An arginine on a strand, flanked by an acidic stretch of helix and a helix rich in lysine and alanine, marks this site on the fused DSP-PTPase phosphatase/NAD kinase-like protein from Kordiimonas sp.

Target sequence, possibly one domain of the protein: MKWLLVICAVLFTANASLAQQSLPPLEVPNVRQPAPNLITGGHPTRSDLEALKDTGVTTLINLQGLEESSLDEAAIADELGLRYIALPVTSRNDLTFENAEKLDAALKLAEGPTFLHCASGNRVGALMALRAFHVQKMSPSEAMKVGAEAGLTSLTSTVDELISNAREEK

The starting binder is an antibody Fv: VH: EVQLVESGGGLVQPGGSLRLSCAASGFTFTFFYIHWVRQAPGKGLEWVGWIDPKNGDTDYADSVKGRFTISADTSKNTAYLQMNSLRAEDTAVYYCARTLRGQYDFRYWGQGTLVTVSS VL: DIQMTQSPSSLSASVGDRVTITCRASQDIKRGVAWYQQKPGKAPKLLIYSAILHNSGVPSRFSGSGSGTDFTLTISSLQPEDFATYYCQQYYTSRSTFGQGTKVEIK

Here is the predicted structure of the unmutated complex.
């Protein structure tokens, strides 16, 4: 009984929230922290991943394609003991509500502080907006705000059009 | 490259004992659980048990509890399955597999080693 | 322990067919399901985890769906290399259990 309670407490508290700490110096482009347990951005270096682990990150979600980066991020995750989730979004045709549902599943699988990234952070912001609209049932304006907070920049008009088209099809 | 290599399978009499090894490489051994999963000829997959090499914690399927023991030697990056009081129904290919602590989908498997329990 | 009831036990299909395999859990396991492909003489290969997420390198014709108790693996257009046995697994708890398997035979 006491042993089971210790395990449950350790599982829920082992990776304390990042919300109470400033981010370490990172070379990640477009770094944001849109939620207490979520850091978003572009492509990391190995040194960035080590720094993120040291601050309590336990999960990496990578939206880059398999050949988009020369960094073997999965191998680095194996070395660091991080959960690695590949969810490729390689073109505007991959900005879909199906992939927004997959992002939601990946974020819910992550039971601790998470780094969510692509090359520049822009696709992260785009897919976060689509998730906010489609999964979280937010209004278009609230969803676009979520996207912007997570790194949405040059894909803003693309995402706005996708959301507008989905409303018109109803 | 993550590798898991099983060894130690063979022919053994009912009531006998056998020890299997799972040599691991390409990852930090103490950050992951090592599982044993078996498959009887022509049958499905059955989870046998796991070990956390960091602290030695284990758990076992009811079908093997009390007869099988999982251990690890972190200096050799190797997990072991000690099988005692073997029965004909323990005949199977035995795989080792790796999971994260807290996420038990099996992304990496060894090639398997065959254990035959026969009179 | 949590039981996984997988169906069908076998099926025959032609190249290009849509194939659907189901698993039902004995309790709510949220998205704690993985799907595996196994060819004769080989270790299982992870296809889908967390009910809907692809493992790296898995073709897009494979998809997973479901949450709670009912889960489905779909092959949208069966290829000759997809001849294999498929297993679901619950990993909602550390005491993993598998479905009985589905053998997919190509006509």
């Amino acid at each position: 009984m006491k042993w089971l309670l210790v395990i449950c407490a350790v599982l829920f508290t082992a990776n304390a929230s990042l919300a109470q700490q400033s981010l370490p110096p990172l070379e990640v482009p477009n770094v944001r922290q849109p939620a207490p347990n979520l850091i978003t951005g572009g492509h990391p270096t190995r040194s960035d991943l080590e720094a993120l682990k040291d601050t309590g990150v336990t999960t990496l979600i990578n939206l880059q394609g398999l050949e988009e980066s020369s960094l073997d991020e999965a191998a680095i995750a194996d070395e660091l003991g991080l959960r690695y989730i590949a969810l490729p979004v390689t073109s505007r045709n991959d900005l879909t509500f199906e992939n927004a549902e997959k992002l939601d599943a990946a974020l819910k699988l992550a039971e601790g502080p998470t780094f969510l990234h692509c090359a520049s952070g822009n696709r992260v912001g785009a897919l976060m907006a689509l998730r906010a609209f489609h999964v979280q049932k937010m209004s278009p304006s609230e969803a676009m705000k979520v996207g912007a907070e997570a790194g949405l920049t040059s894909l803003t008009s693309t995402v706005d059009e996708l959301i507008s088209n989905a409303r018109e099809e109803k | 490259e993550v590798q898991l290599v099983e060894s130690g399978g063979g022919l053994v009499q009912p009531g006998g004992s056998l020890r299997l090894s799972c040599a691991a490489s390409g990852f930090t051994f103490t950050f992951f659980y090592i599982h044993w999963v078996r498959q009887a000829p022509g049958k499905g997959l059955e989870w046998v048990g796991w070990i956390d090499p960091k602290n030695g914690d284990t758990d076992y399927a009811d079908s093997v509890k009390g007869r099988f023991t999982i251990s690890a030697d972190t200096s050799k990056n190797t997990a072991y399955l000690q099988m005692n009081s073997l029965r004909a129904e323990d005949t199977a290919v035995y795989y080792c597999a790796r999971t994260l602590r807290g996420q038990y989908d099996f992304r990496y498997w060894g090639q398997g080693t065959l254990v035959t329990v026969s009179s | 322990d949590i039981q996984m009831t997988q169906s069908p036990s076998s099926l025959s299909a032609s190249v290009g067919d849509r194939v659907t395999i189901t698993c039902r859990a004995s309790q709510d396991i949220k998205r704690g399901v993985a799907w595996y492909q196994q060819k004769p003489g080989k270790a299982p290969k992870l296809l889908i985890y967390s009910a809907i997420l692809h493992n790296s390198g898995v073709p897009s014709r494979f998809s997973g769906s479901g949450s709670g108790t009912d889960f489905t693996l779909t092959i949208s257009s069966l290829q000759p290399e997809d001849f294999a046995t498929y297993y679901c697994q619950q990993y909602y708890t550390s005491r993993s259990t598998f479905g009985q398997g589905t053998k997919v035979e190509i006509k």

Binder residues are labelled VH or VL and numbered sequentially along each chain; unlabelled residues belong to the target. Every structure and outcome here is a model's prediction, untested by experiment. Each step is compared with the current lead, initially the starting design.

Is predicted binding tighter or looser with leucine in place of VH Phe32?

Prediction: Much looser. The CDR-H1 ring rests against Asp78 and Gly81, whereas the leucine variant cannot be placed reliably on the target. A branched side chain may be a poor substitute for the flat ring.

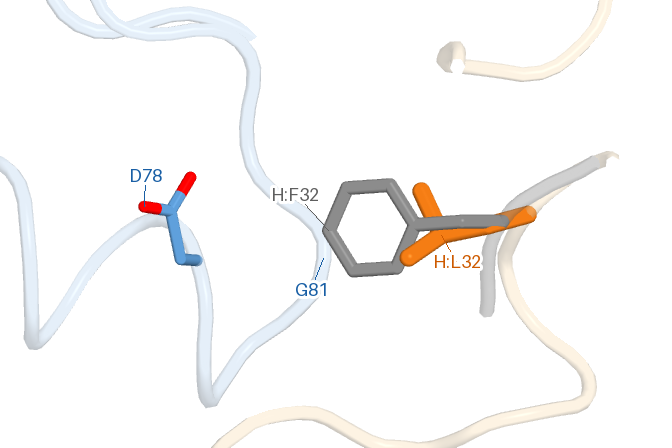
Leucine (orange) in place of VH Phe32 (gray), with target Asp78 and Gly81 (blue). Each close-up shows one of several predicted models, with close polar atoms joined by dashes; only those that persist from model to model count as bonds in the text.

Do aspartate in place of VH Thr28 and glycine in place of VH Arg98 make the modelled association less stable?

Prediction: Yes, far less stable. The CDR-H1 threonine hydrogen-bonds to the Glu79 backbone, and the CDR-H3 arginine forms a salt bridge with Asp78. No dependable arrangement emerges for the variant. Adding negative charge and removing positive charge probably suits this acidic patch badly, though neither mutation is tested alone.

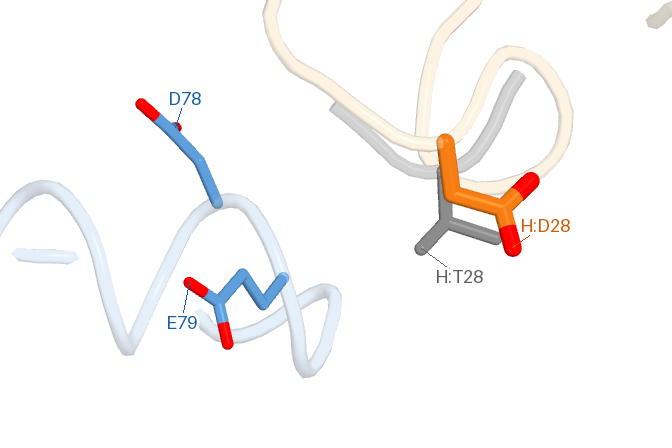
Aspartate in place of VH Thr28, overlaid on the earlier pose beside Asp78 and Glu79.

Should I expect tyrosine in place of VL Ile52 to leave binding intact, or change it?

Prediction: Change it, much for the worse. This CDR-L2 isoleucine lies against Lys102 and Ala105. The variant finds no convincing fit, perhaps because tyrosine is too bulky beside the helix.

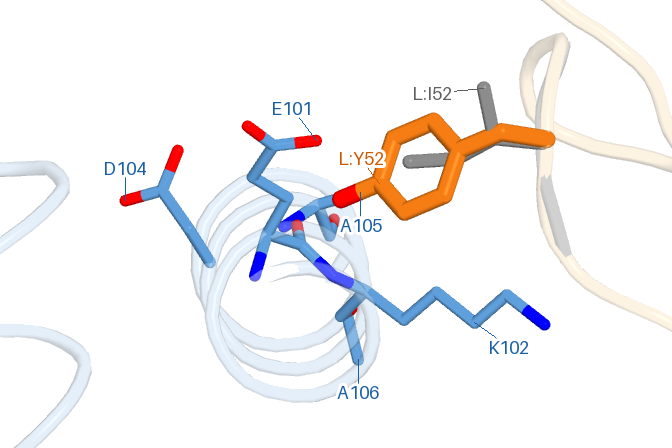
Tyrosine in place of VL Ile52, overlaid on the earlier pose near Lys102 and Ala105.

Frankly, is arginine in place of VH Phe31 bad news for predicted binding?

Prediction: Yes, binding suffers greatly. The CDR-H1 phenylalanine covers Leu80 and Gly81. Arginine keeps only the Leu80 contact and brings positive charge near Lys53, suggesting repulsion as well as lost packing.

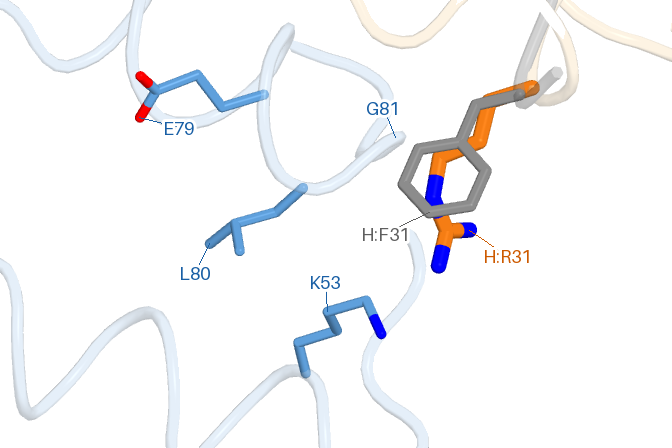
Arginine in place of VH Phe31, with Lys53, Leu80 and Gly81.

Is modelled binding tighter or looser with tyrosine in place of VL His54 and leucine in place of VL Ser56?

Prediction: Neither, really. In CDR-L2, tyrosine gives up histidine's hydrogen bond to Lys102, while leucine settles against Leu66, which serine only grazes. VH Thr28 also loses its hydrogen bond, and VH Phe32 its Gly81 contact. Gains and losses may cancel, and the pair is not kept.

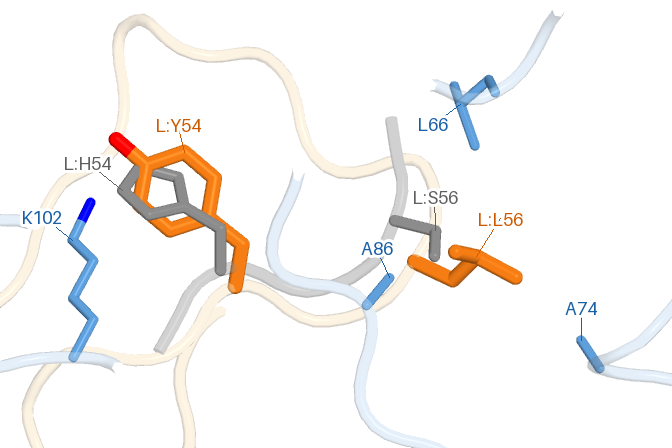
Tyrosine in place of VL His54 and leucine in place of VL Ser56, with Leu66, Ala86 and Lys102.

Does leucine in place of VL Ile52 make the computed association less stable?

Prediction: Yes, it becomes less stable. Leucine retains Lys102 but loses Ala105, and the VH Thr28 hydrogen bond disappears. Since the two side chains are isomers, shape seems to matter here.

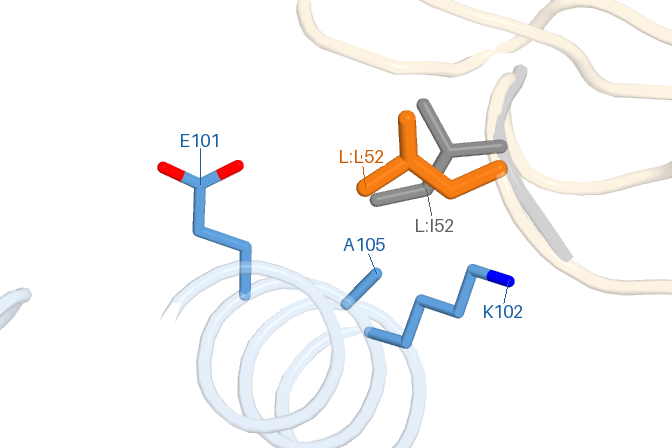
Leucine in place of VL Ile52, with Glu101, Lys102 and Ala105.

Should I expect methionine in place of VH Phe32 to preserve binding, or change it?

Prediction: Change it, greatly for the worse. Methionine touches Gly81 but not Asp78, which VH Tyr108 now meets. As with leucine at this position, hydrophobicity alone appears unable to replace the ring.

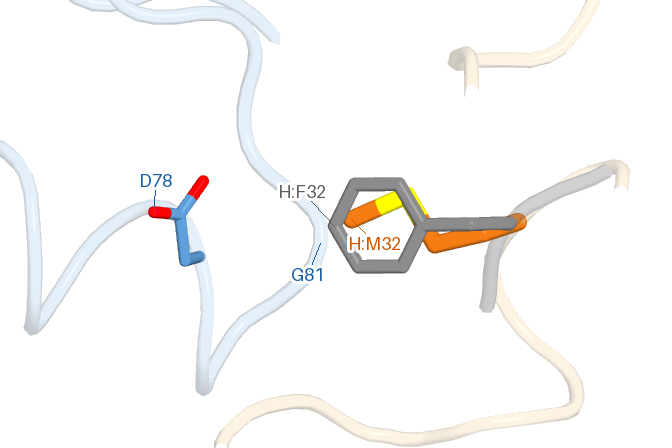
Methionine in place of VH Phe32, with Asp78 and Gly81.

Honestly, are alanine in place of VH Phe27 and glutamine in place of VL His54 bad news for modelled binding?

Prediction: No, good news: binding rises, and both mutations enter the current lead. In CDR-H1, phenylalanine's contact with Asp78 gives way to alanine's with Glu79. Glutamine drops the Lys102 hydrogen bond and merely brushes Ala86. VH Leu100 takes over Gly81 from VH Phe32, and VH Thr28 loses its hydrogen bond. The loops may sit better, but neither mutation can be credited separately.

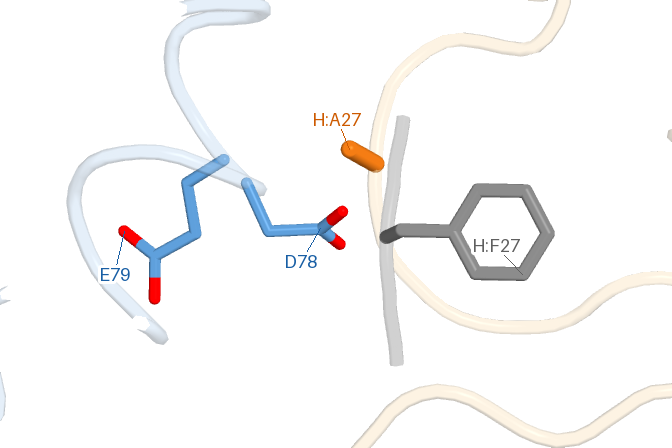
Alanine in place of VH Phe27, with Asp78 and Glu79.

Is predicted binding tighter or looser with valine in place of VL Ser96?

Prediction: Neither, really, so serine stays. This CDR-L3 position makes no lasting contact with the target in either form.

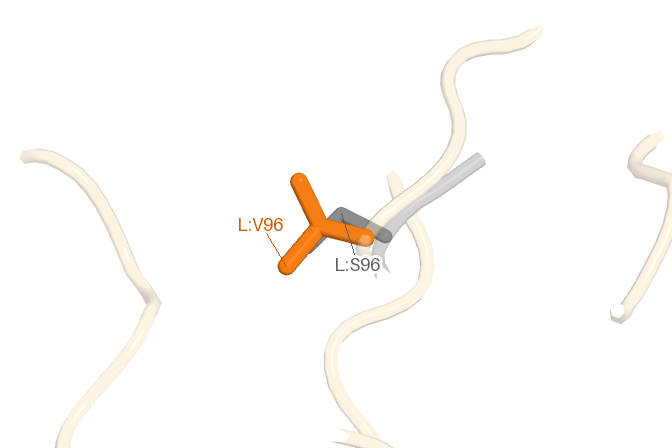
Valine in place of VL Ser96, with no target residue close enough to draw.

Do tyrosine in place of VL Arg31 and lysine in place of VL Ser56 destabilize the modelled association?

Prediction: Yes, severely. The CDR-L1 arginine only skims Ala105, as the serine does Leu66 and Ala86, and the variant's placement is uncertain. Such faint contacts do not explain the loss or reveal which mutation causes it.

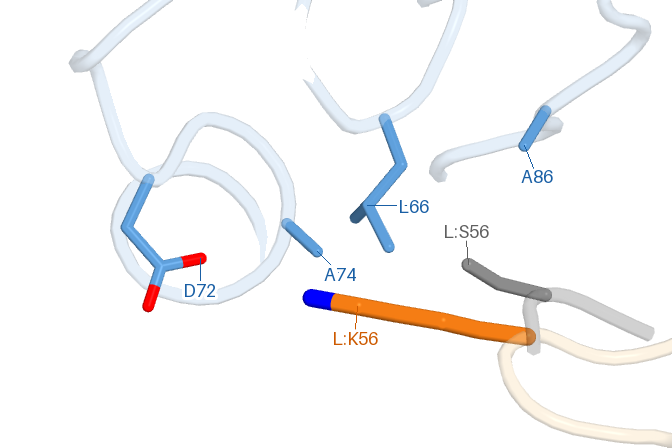
Lysine in place of VL Ser56, with Leu66, Asp72, Ala74 and Ala86.

Should I expect proline in place of VH Ala27 and aspartate in place of VL Tyr49 to leave binding intact, or change it?

Prediction: Leave it about intact. Proline keeps the Glu79 contact and adds Asp78. The framework aspartate trades tyrosine's packing against Leu109 for a salt bridge with Arg83, while VH Arg107 loses its hydrogen bond to the Tyr84 backbone. These exchanges may balance, and the current lead stands.

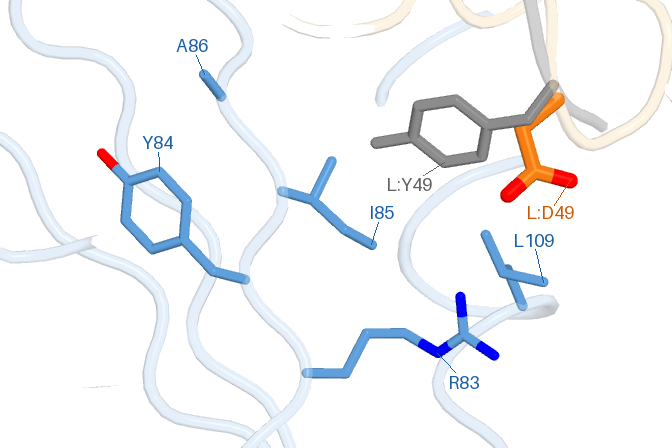
Aspartate in place of VL Tyr49, with Arg83, Tyr84 and Leu109.

Plainly put, is leucine in place of VH Phe31 bad news for predicted binding?

Prediction: No, it is neutral news, and phenylalanine stays. Leucine holds Gly81 but releases Leu80, and VH Ala27 leaves Glu79. Although arginine was tried in an earlier lead, the contrast suggests that being nonpolar matters more here than being aromatic.

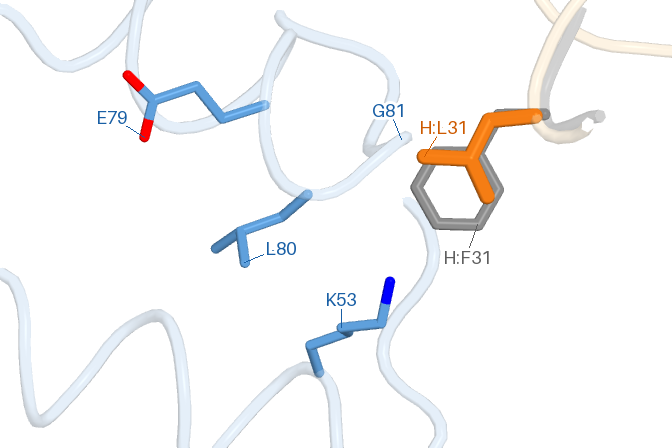
Leucine in place of VH Phe31, with Glu79, Leu80 and Gly81.

Is computed binding tighter or looser with histidine in place of VH Phe32 and glutamine in place of VL Ile52?

Prediction: Looser. Histidine hydrogen-bonds to the side chain and backbone of Asp78, which phenylalanine now hardly reaches, but glutamine loses isoleucine's close fit against Lys102 and Ala105. VL Leu53 also leaves Ala105, and the salt bridge from VH Asp105 to Arg83 breaks. These losses apparently outweigh the new bonds and added packing by VH Phe31 and VH Tyr108.

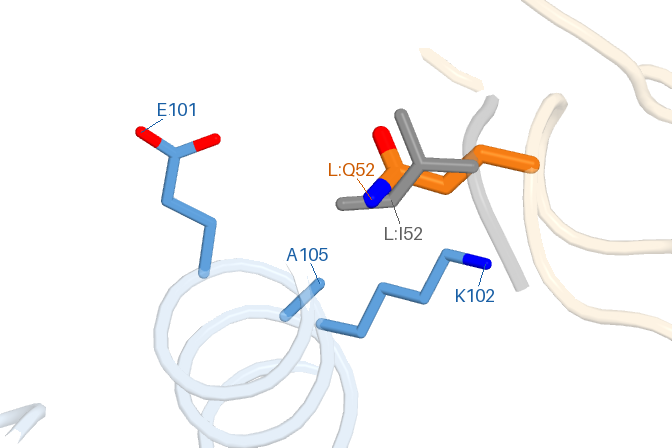
Glutamine in place of VL Ile52, with Glu101, Lys102 and Ala105.

Does isoleucine in place of VH Phe106 make the predicted association less stable?

Prediction: No, it becomes more stable, and the mutation joins the current lead. Neither side chain at this CDR-H3 position steadily touches the target, so contacts do not explain the gain. An effect on loop shape is possible.

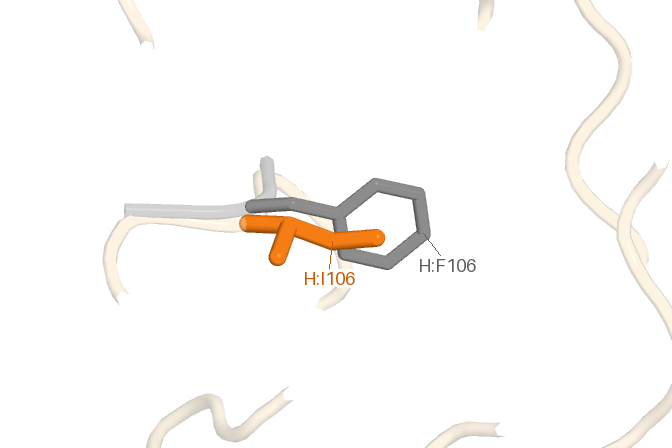
Isoleucine in place of VH Phe106, with no target residue near enough to show.

Should I expect glycine in place of VL Leu53 to leave binding intact, or change it?

Prediction: Change it, much for the worse. This CDR-L2 leucine spans Lys102, Ala105 and Ala106, and without it no reliable complex emerges. Glycine removes that nonpolar cover and may also slacken the loop.

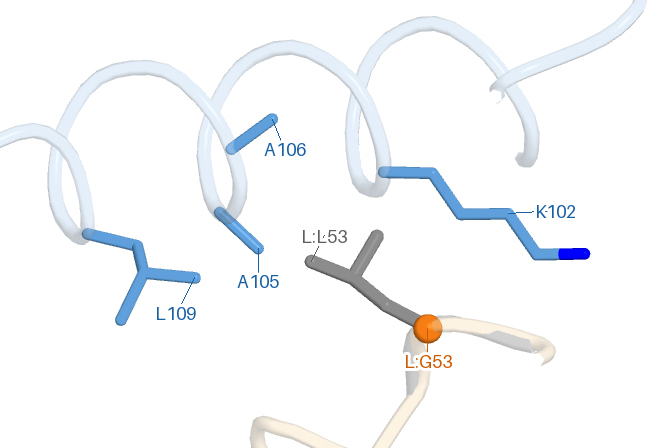
Glycine in place of VL Leu53, overlaid on the earlier pose beside Lys102, Ala105 and Ala106.

Frankly, is phenylalanine in place of VL Tyr91 bad news for modelled binding?

Prediction: No, good news: binding rises, and the mutation is kept. The CDR-L3 tyrosine has no steady partner on the target, whereas phenylalanine meets Leu109. Removing the hydroxyl plausibly suits that hydrophobic neighbour. VL Ile52 also gains Glu101, although VL Arg31 approaches the similarly charged Lys108.

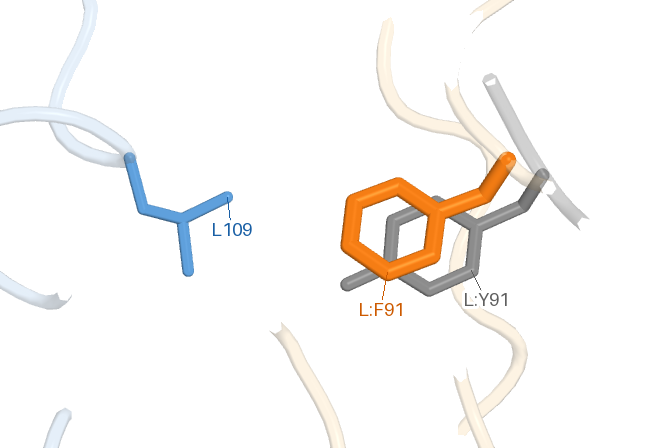
Phenylalanine in place of VL Tyr91, with Leu109.

The best design overall carries VH Ala27, VH Ile106, VL Gln54 and VL Phe91, and is predicted to bind far better than the start: VH: EVQLVESGGGLVQPGGSLRLSCAASGATFTFFYIHWVRQAPGKGLEWVGWIDPKNGDTDYADSVKGRFTISADTSKNTAYLQMNSLRAEDTAVYYCARTLRGQYDIRYWGQGTLVTVSS VL: DIQMTQSPSSLSASVGDRVTITCRASQDIKRGVAWYQQKPGKAPKLLIYSAILQNSGVPSRFSGSGSGTDFTLTISSLQPEDFATYYCQQFYTSRSTFGQGTKVEIK

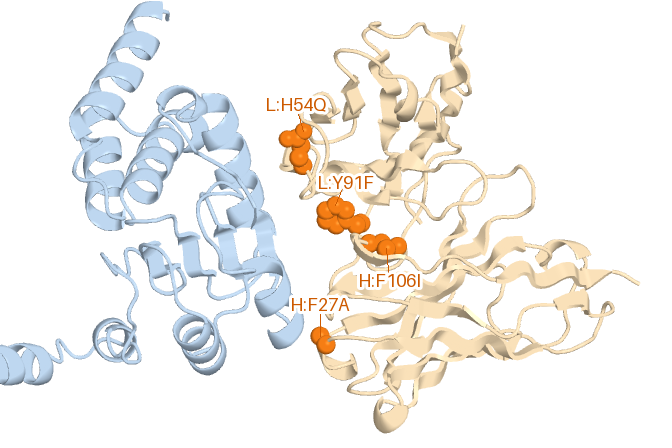
The final complex, with the target pale blue, the binder pale orange and the side chains that differ from the start as orange spheres.

The predictions favor nonpolar cover for the target helix running through Lys102, Ala105 and Leu109: isoleucine at VL 52, leucine at VL 53 and phenylalanine at VL 91. Around Asp78 and Gly81, they favor a hydrophobic side chain at VH 31 and phenylalanine at VH 32, although that ring's direct contacts fade. Complementary charges complete the modelled interface, with VH Arg98 at Asp78, VL Arg31 at Asp104 and VH Asp105 at Arg83, which VH Leu100 and VH Gln103 also engage. None of these pairings is tested in isolation.

The predictions argue against positive charge at VH 31, aliphatic replacements at VH 32, a bulkier or differently branched side chain at VL 52, glycine at VL 53, and a more negative binder surface facing Asp78 and Glu79.